Researcher: The target is the host attachment protein: MLPHNALVVVADGHSATLFRNTAKSGLELSETTKVTQESLSGDGAQIDEGSPRDDEEATFAAQLSRHLNAMVLKNKFEDIAIIADPSTLGVMRKHYHKELQLRLRKEVAKTLTNSDVQTIQNSLS

The starting design is a 71-residue minibinder: SNKEYIKRIIKDLKIMKEYAKYGPEIEHLYDIAKDSATEVIKEGKDLEGFEKYIKGYKEDLAERVEKLKNQ

This is the structural model for those sequences.
């Protein structure tokens, strides 16, 4: 079971929504942020000499991981769960900082970016 | 076929379980992958993509084991 104030990330190859578990017992997810490649590129614009369009999703996944790494290094969360399609998860994991990995509590290999909060909460139970 | 993908996922998880013996950090990551695989196999959807994900996960854990051996 995810603790109070755990960070929950629901992502696909193009976007992510970040939630916090506000419940002291159980799950009650409250959305805090939505991110896209555009919102991240202004902050983490490391120019990968990536290949063409085929790598856009891999680029986003890497950028998302860098964003989460920055958060954990500033102690923004103690526990994290990540929900994303298998391909996005695979790329993200390659870029996790060690501190993020220590706080990783769950991965769910599903695309739920178009799902309501109840469906997301059920995937974590 | 889904049966073929499940067999490959299970084979890779068994290999990762052996890697988990090298330390608690690797065991933690193995437990994450095992729990995720249990849910995906039970649901039976998108097993081809998940098989690739688990294969990559196994390869990442293998790299971590090699780094530990070279300390």
């Amino acid at each position: 079971m995810l603790p109070h104030n755990a960070l929950v990330v629901v992502a696909d190859g193009h976007s992510a929504t970040l939630f916090r578990n506000t419940a002291k017992s159980g799950l009650e997810l409250s959305e805090t942020t939505k991110v896209t490649q555009e919102s991240l590129s202004g902050d983490g614009a490391q120019i990968d000499e990536g290949s063409p369009r085929d790598d856009e999703e891999a680029t986003f996944a890497a950028q998302l991981s860098r964003h989460l790494n920055a958060m954990v290094l500033k102690n923004k969360f103690e526990d994290i769960a990540i929900i994303a399609d298998p391909s996005t998860l695979g790329v993200m994991r390659k870029h996790y900082h060690k501190e993020l990995q220590l706080r990783l509590r769950k991965e769910v290999a599903k695309t739920l970016t178009n799902s309501d909060v109840q469906t997301i909460q059920n995937s974590l139970s | 076929s889904n049966k073929e993908y499940i067999k490959r996922i299970i084979k890779d998880l068994k290999i990762m379980k052996e890697y988990a013996k090298y330390g608690p950090e690797i065991e933690h990551l193995y437990d994450i992958a095992k729990d995720s695989a249990t849910e995906v196999i039970k649901e039976g959807k998108d097993l081809e993509g998940f098989e690739k994900y688990i294969k990559g996960y196994k390869e990442d854990l293998a790299e971590r084991v090699e780094k530990l051996k070279n300390q």

Modeller: Every structure and binding outcome here is a computed prediction, not a measurement.

Researcher: Binder Tyr53, in helix 3, rests against target Pro86, Leu89 and Gly90 and hydrogen-bonds to Glu107. If I introduce Y53W, does binding go down?

Modeller: Yes, predicted binding drops. Tryptophan still meets target Pro86 and Leu89 and lies against Glu107 and Ala109, but loses Gly90 and the hydrogen bond. Extra bulk probably cannot replace tyrosine's hydroxyl.

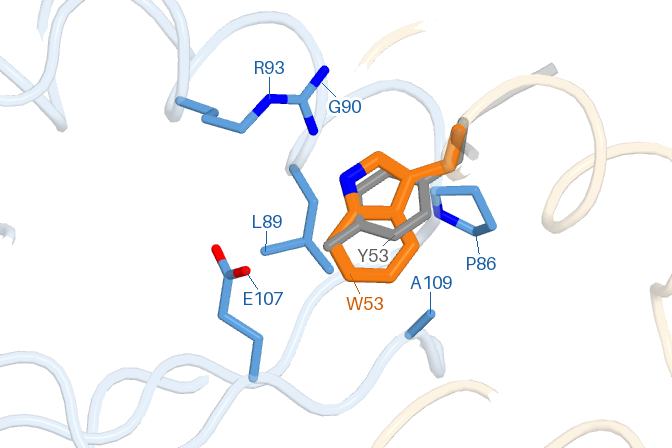
Y53W, with the old side chain gray, the new one orange, and target residues including Pro86, Leu89 and Glu107 blue. In every panel, a dashed line is a polar contact in that particular model; some don't hold up in repeat predictions, and the text doesn't count them.

Researcher: In binder helix 2, Glu25 grazes target Lys98, His28 hydrogen-bonds to the target's Leu104 backbone, and Ile32 nestles against target Leu104, Arg105 and Glu107. Does E25D+H28E+I32N strengthen the binder's hold?

Modeller: No, modelled binding gets much weaker, and no reliable bound arrangement emerges. Losing both the histidine's bond and the isoleucine's packing could explain it, though this trial cannot separate the edits.

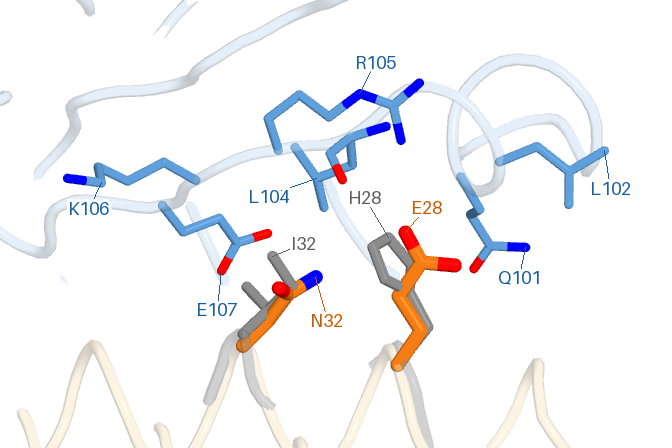
I32N and H28E overlaid on the parent's pose, near target Leu104, Arg105 and Glu107.

Researcher: In binder helix 3, Tyr57 leans on target Arg93, and Arg64 hydrogen-bonds to target Gln101. Say whether changing both along with Ile32, as I32D+Y57T+R64Q, raises binding.

Modeller: It doesn't; it lowers predicted binding sharply, leaving the binder's placement uncertain. I suspect the cost of burying a charge and removing an aromatic ring, but no single edit can be blamed.

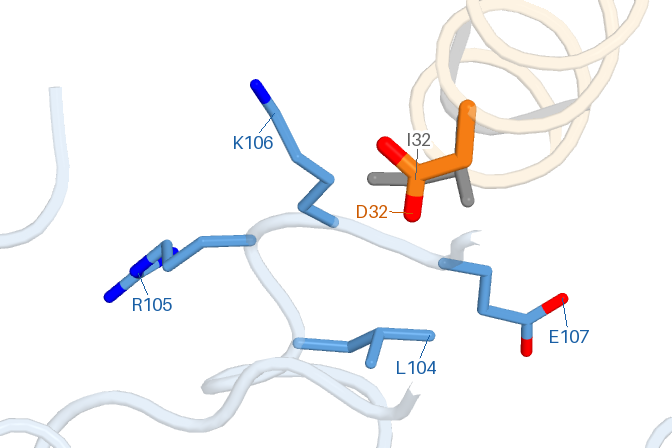
I32D overlaid on the parent's pose, beside target Leu104 through Glu107.

Researcher: Binder Asp60, in helix 3, forms salt bridges with target Arg93 and Lys94. Would D60P disrupt binding?

Modeller: Yes, computed binding is badly disrupted. Proline makes no lasting target contact, and contacts shift around binder Tyr57 and Tyr53, the latter leaving target Pro86. Besides removing the charge, proline probably distorts the helix.

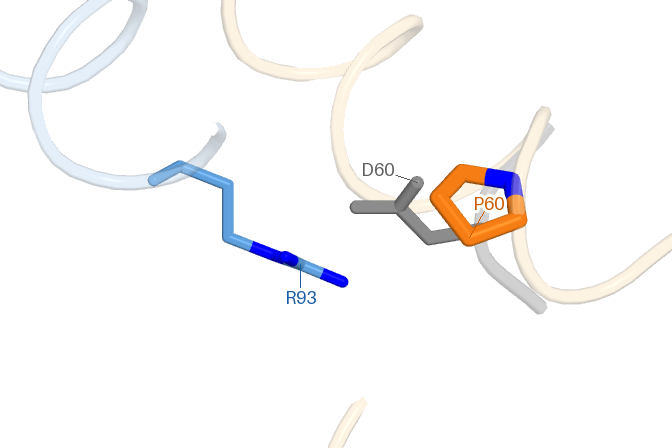
D60P near target Arg93, with the old binder overlaid on the new pose.

Researcher: Back to binder Ile32, against target Leu104, Arg105 and Glu107. Does I32K alone improve binding, or is it a liability?

Modeller: It's a serious predicted liability, with no trustworthy pose. Although target Arg105 and Glu107 have charged tips, their carbon stems and Leu104 likely form a patch that prefers a hydrophobic partner.

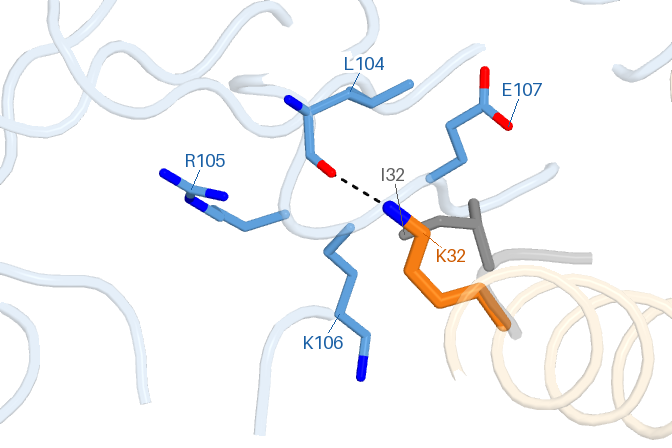
I32K beside target Leu104, Arg105, Lys106 and Glu107.

Researcher: If I introduce H28F, replacing the binder histidine bonded to the target's Leu104 backbone, does binding go down?

Modeller: Yes, it drops steeply in the prediction, and the new contacts are uncertain. Phenylalanine keeps a ring but has no ring nitrogens, which suggests that the hydrogen bond matters.

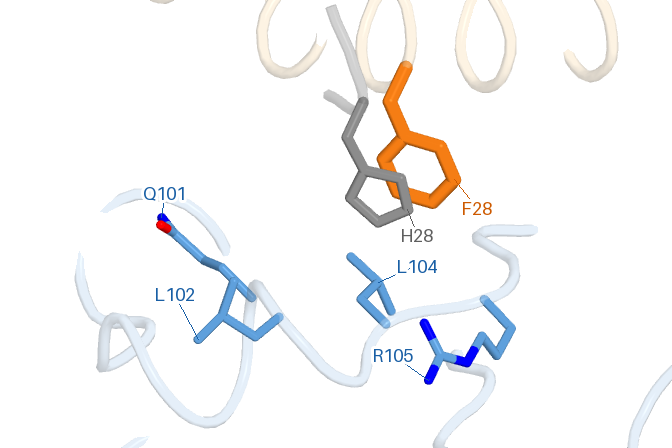
H28F among target Gln101, Leu102, Leu104 and Arg105.

Researcher: Binder Glu25 only brushes target Lys98. Does E25R strengthen the hold?

Modeller: No, modelled binding gets weaker, even though arginine settles against target Leu102. A positive charge near target Lys98 may cost more than that contact returns.

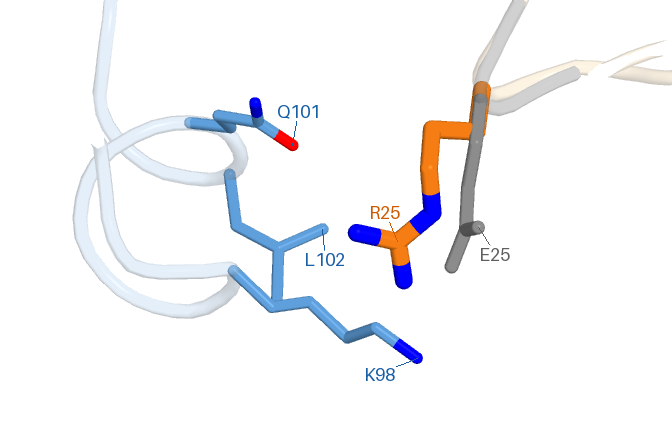
E25R with target Lys98, Gln101 and Leu102.

Researcher: Binder Phe50, in helix 3, sits against target Ala109. Say whether F50L raises binding.

Modeller: It does in the prediction, so F50L enters the parent sequence. Leucine gives up target Ala109 and merely skims Pro86, so the contacts don't explain the gain. A smaller side chain may let the helix sit more comfortably.

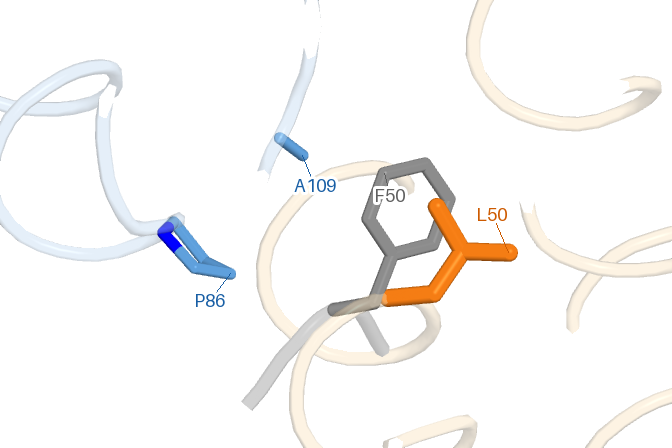
F50L with target Pro86 and Ala109.

Researcher: Binder Leu29, in helix 2, lightly contacts target Gln101 and Leu104. Would L29Q disrupt binding?

Modeller: Yes, computed binding falls below that of the new parent sequence. Glutamine keeps only the faint contact with target Gln101. Leucine may supply useful hydrophobic cover or support the binder's fold.

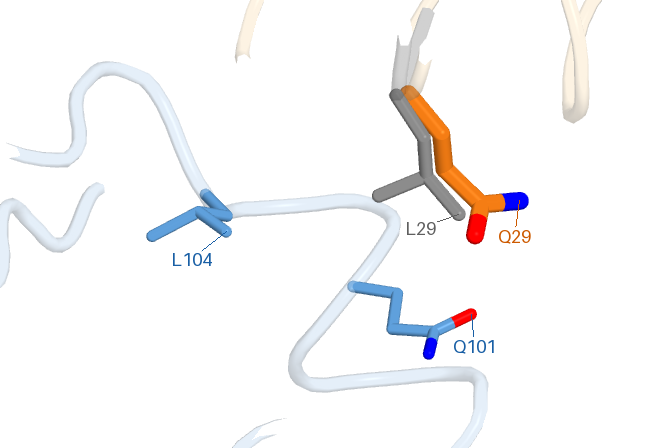
L29Q beside target Gln101 and Leu104.

Researcher: Binder Glu43, in helix 2, pairs with target Lys110, and binder Asp60 with target Arg93. Binder Tyr53 now touches target Pro86, Leu89 and Ala109, still bonding to Glu107. Does E43R+Y53F+D60N improve binding, or is it a liability?

Modeller: It's a major predicted liability, and no convincing complex appears. The edits remove the chemistry behind both salt bridges and the hydrogen bond, and arginine may repel target Lys110. Their individual shares are unknown.

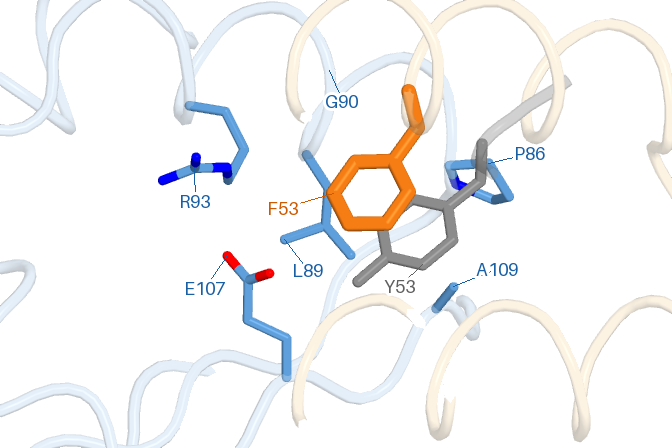
Y53F with target residues including Pro86, Leu89 and Glu107.

Researcher: Binder Ser36, in helix 2, hydrogen-bonds to the target's Glu107 backbone. If I introduce S36A, does binding go down?

Modeller: No, predicted binding goes up, and S36A joins the parent sequence. Alanine only grazes target Glu107. Binder Tyr53 leaves target Ala109, while the backbone of binder Gly56 gains a hydrogen bond to target Arg93. Alanine favors helices and has no hydroxyl to pull away from water, which may outweigh the lost bond.

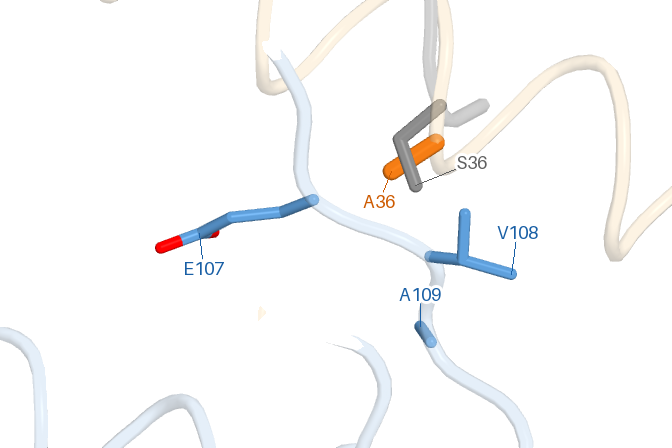
S36A next to target Glu107, Val108 and Ala109.

Researcher: Binder Ala36 grazes target Glu107, and binder Glu43 pairs with target Lys110. Binder Tyr57 now lies against target Arg93 and Glu107, hydrogen-bonding to the latter. Does A36S+E43D+Y57R strengthen the hold?

Modeller: No, modelled binding gets far weaker. Serine bonds to the target's Ala109 backbone, aspartate keeps the salt bridge, and arginine pairs with target Glu107. However, that arginine also presses against the positive target Arg93. Repulsion is a plausible cause, though this trial doesn't isolate it.

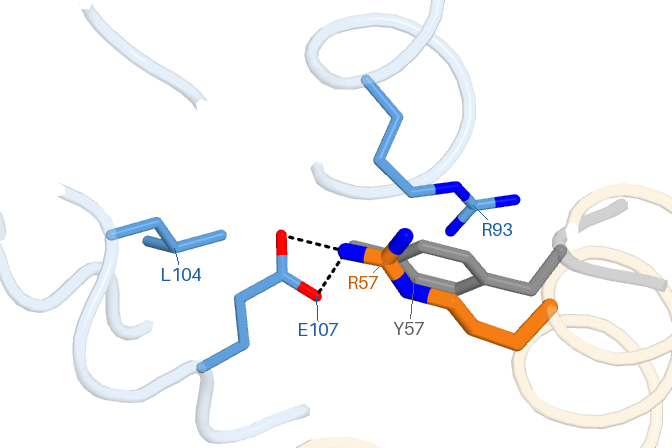
Y57R with target Arg93, Leu104 and Glu107.

Researcher: Binder Ile10, in helix 1, and Asp31, in helix 2, have no persistent target contacts, while Leu50 skims target Pro86. Say whether I10K+D31N+L50A raises binding.

Modeller: It does, as computed, and all three enter the parent sequence. Lysine and asparagine remain without steady partners, and alanine still skims target Pro86. Binder Val40 loses its contact with target Ala109, and binder Glu43 its salt bridge. The contacts don't account for the improvement, and no one edit can take credit.

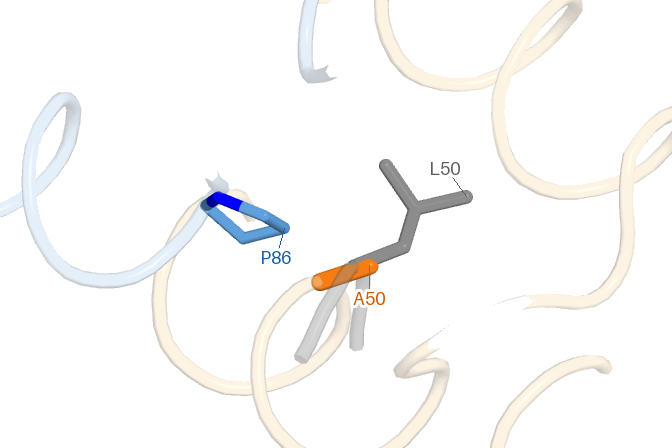
L50A near target Pro86.

Researcher: Binder His28 still bonds to the target's Leu104 backbone, binder Glu43 rests on target Lys110, and binder Tyr57 spans target Arg93 and Glu107. Would H28M+E43Y+Y57N disrupt binding?

Modeller: Yes, predicted binding suffers heavily. Methionine only brushes target Leu104 and its neighbors, the new tyrosine finds no stable partner, and asparagine retains just target Arg93. The lost hydrogen bonds at binder positions 28 and 57 are likely contributors.

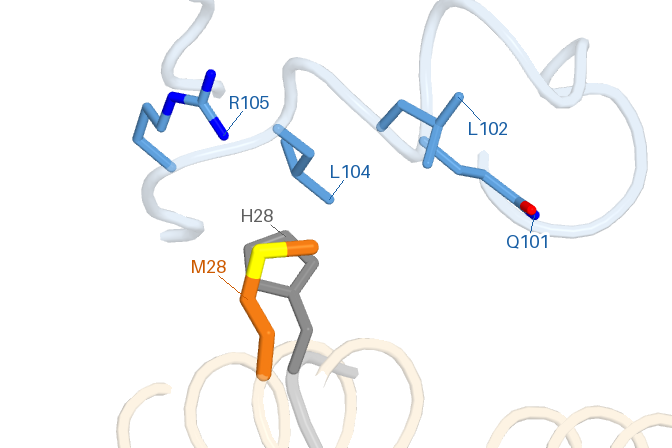
H28M among target Gln101, Leu102, Leu104 and Arg105.

Researcher: Binder Ala36 is just within reach of target Glu107. Does A36K improve binding, or is it a liability?

Modeller: It's a large liability in the model, with no dependable pose. Despite the nearby acid, there is probably too little room for lysine against the target's strand, consistent with alanine doing well here.

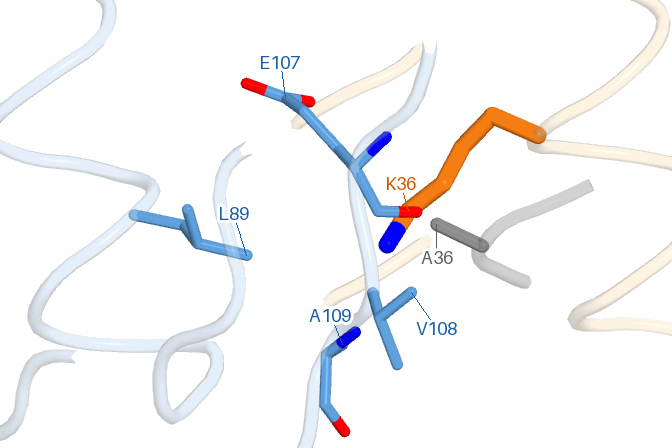
A36K with target Leu89, Glu107, Val108 and Ala109.

Researcher: Binder Ala50 skims target Pro86, binder Tyr57 engages target Arg93 and Glu107, and binder Arg64 bonds to target Gln101. If I introduce A50L+Y57H+R64E, does binding go down?

Modeller: Yes, computed binding drops. Leucine still skims target Pro86, histidine keeps only Arg93, and glutamate trades the Gln101 bond for a glancing contact with Lys98. Binder Glu43 and Asp60 regain salt bridges to target Lys110 and Lys94, respectively, but these apparently cannot offset the combined losses.

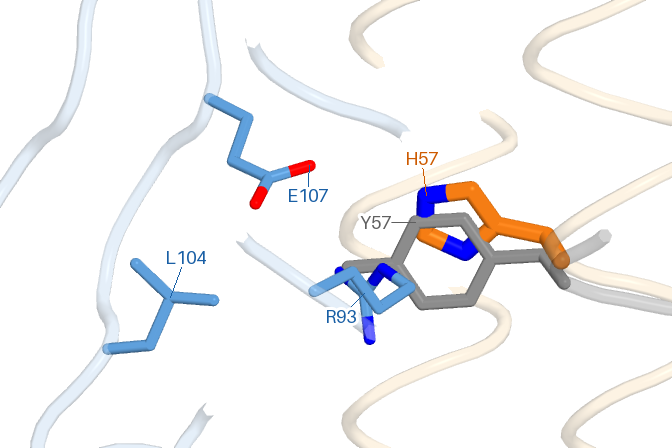
Y57H beside target Arg93, Leu104 and Glu107.

Researcher: Does Y57D alone, replacing that binder tyrosine against target Arg93 and Glu107, strengthen the hold?

Modeller: No, predicted binding gets much weaker, and the binder cannot be placed with confidence. Aspartate might attract target Arg93, but it lacks the ring's packing surface and probably repels Glu107.

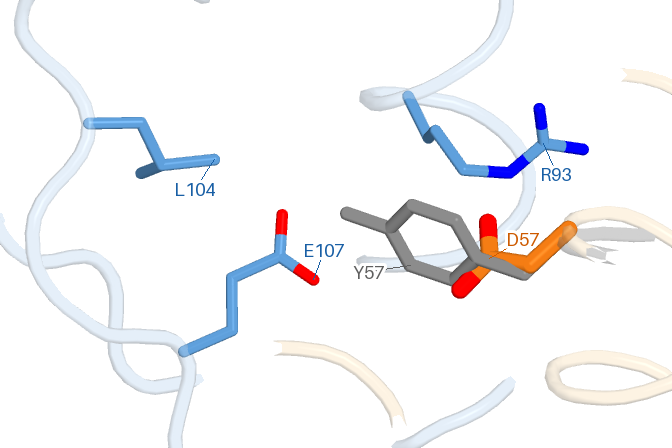
Y57D overlaid on the parent's pose, near target Arg93, Leu104 and Glu107.

Researcher: Which design ranks highest overall?

Modeller: The one carrying I10K+D31N+S36A+F50A relative to the start. Its predicted binding is far better than the starting design's, and its interface is confidently modelled. Its sequence is: SNKEYIKRIKKDLKIMKEYAKYGPEIEHLYNIAKDAATEVIKEGKDLEGAEKYIKGYKEDLAERVEKLKNQ

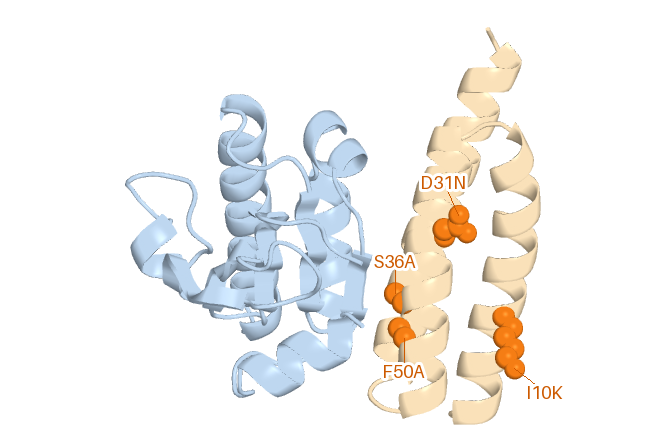
The whole final complex, with the target pale blue, the binder pale orange, and side chains that differ from the start as orange spheres.

Researcher: What does this target want from a binder?

Modeller: On binder helix 2, the predictions favor a hydrogen-bonding histidine at 28 for the target's Leu104 backbone, a hydrophobic isoleucine at 32 against target Leu104, Arg105 and Glu107, and a small alanine at 36. At the margins, they prefer binder Glu25 to arginine and Leu29 to glutamine.

On helix 3, they favor tyrosines at 53 and 57. The first covers target Pro86 and Leu89, the second lies against Arg93, and both hydrogen-bond to Glu107. Acidic binder Asp60 and the Gly56 backbone also hold target Arg93, while binder position 50 seems to prefer something smaller than phenylalanine. Binder Arg64, Glu43 and loop residue Asp46 meet target Gln101, Lys110 and Pro86, respectively, though no trial isolates their worth.

The predictions argue against charge at binder positions 32 and 57, a long side chain at 36, proline at 60, and replacements that sacrifice the hydrogen bonds at 28, 53 or 57.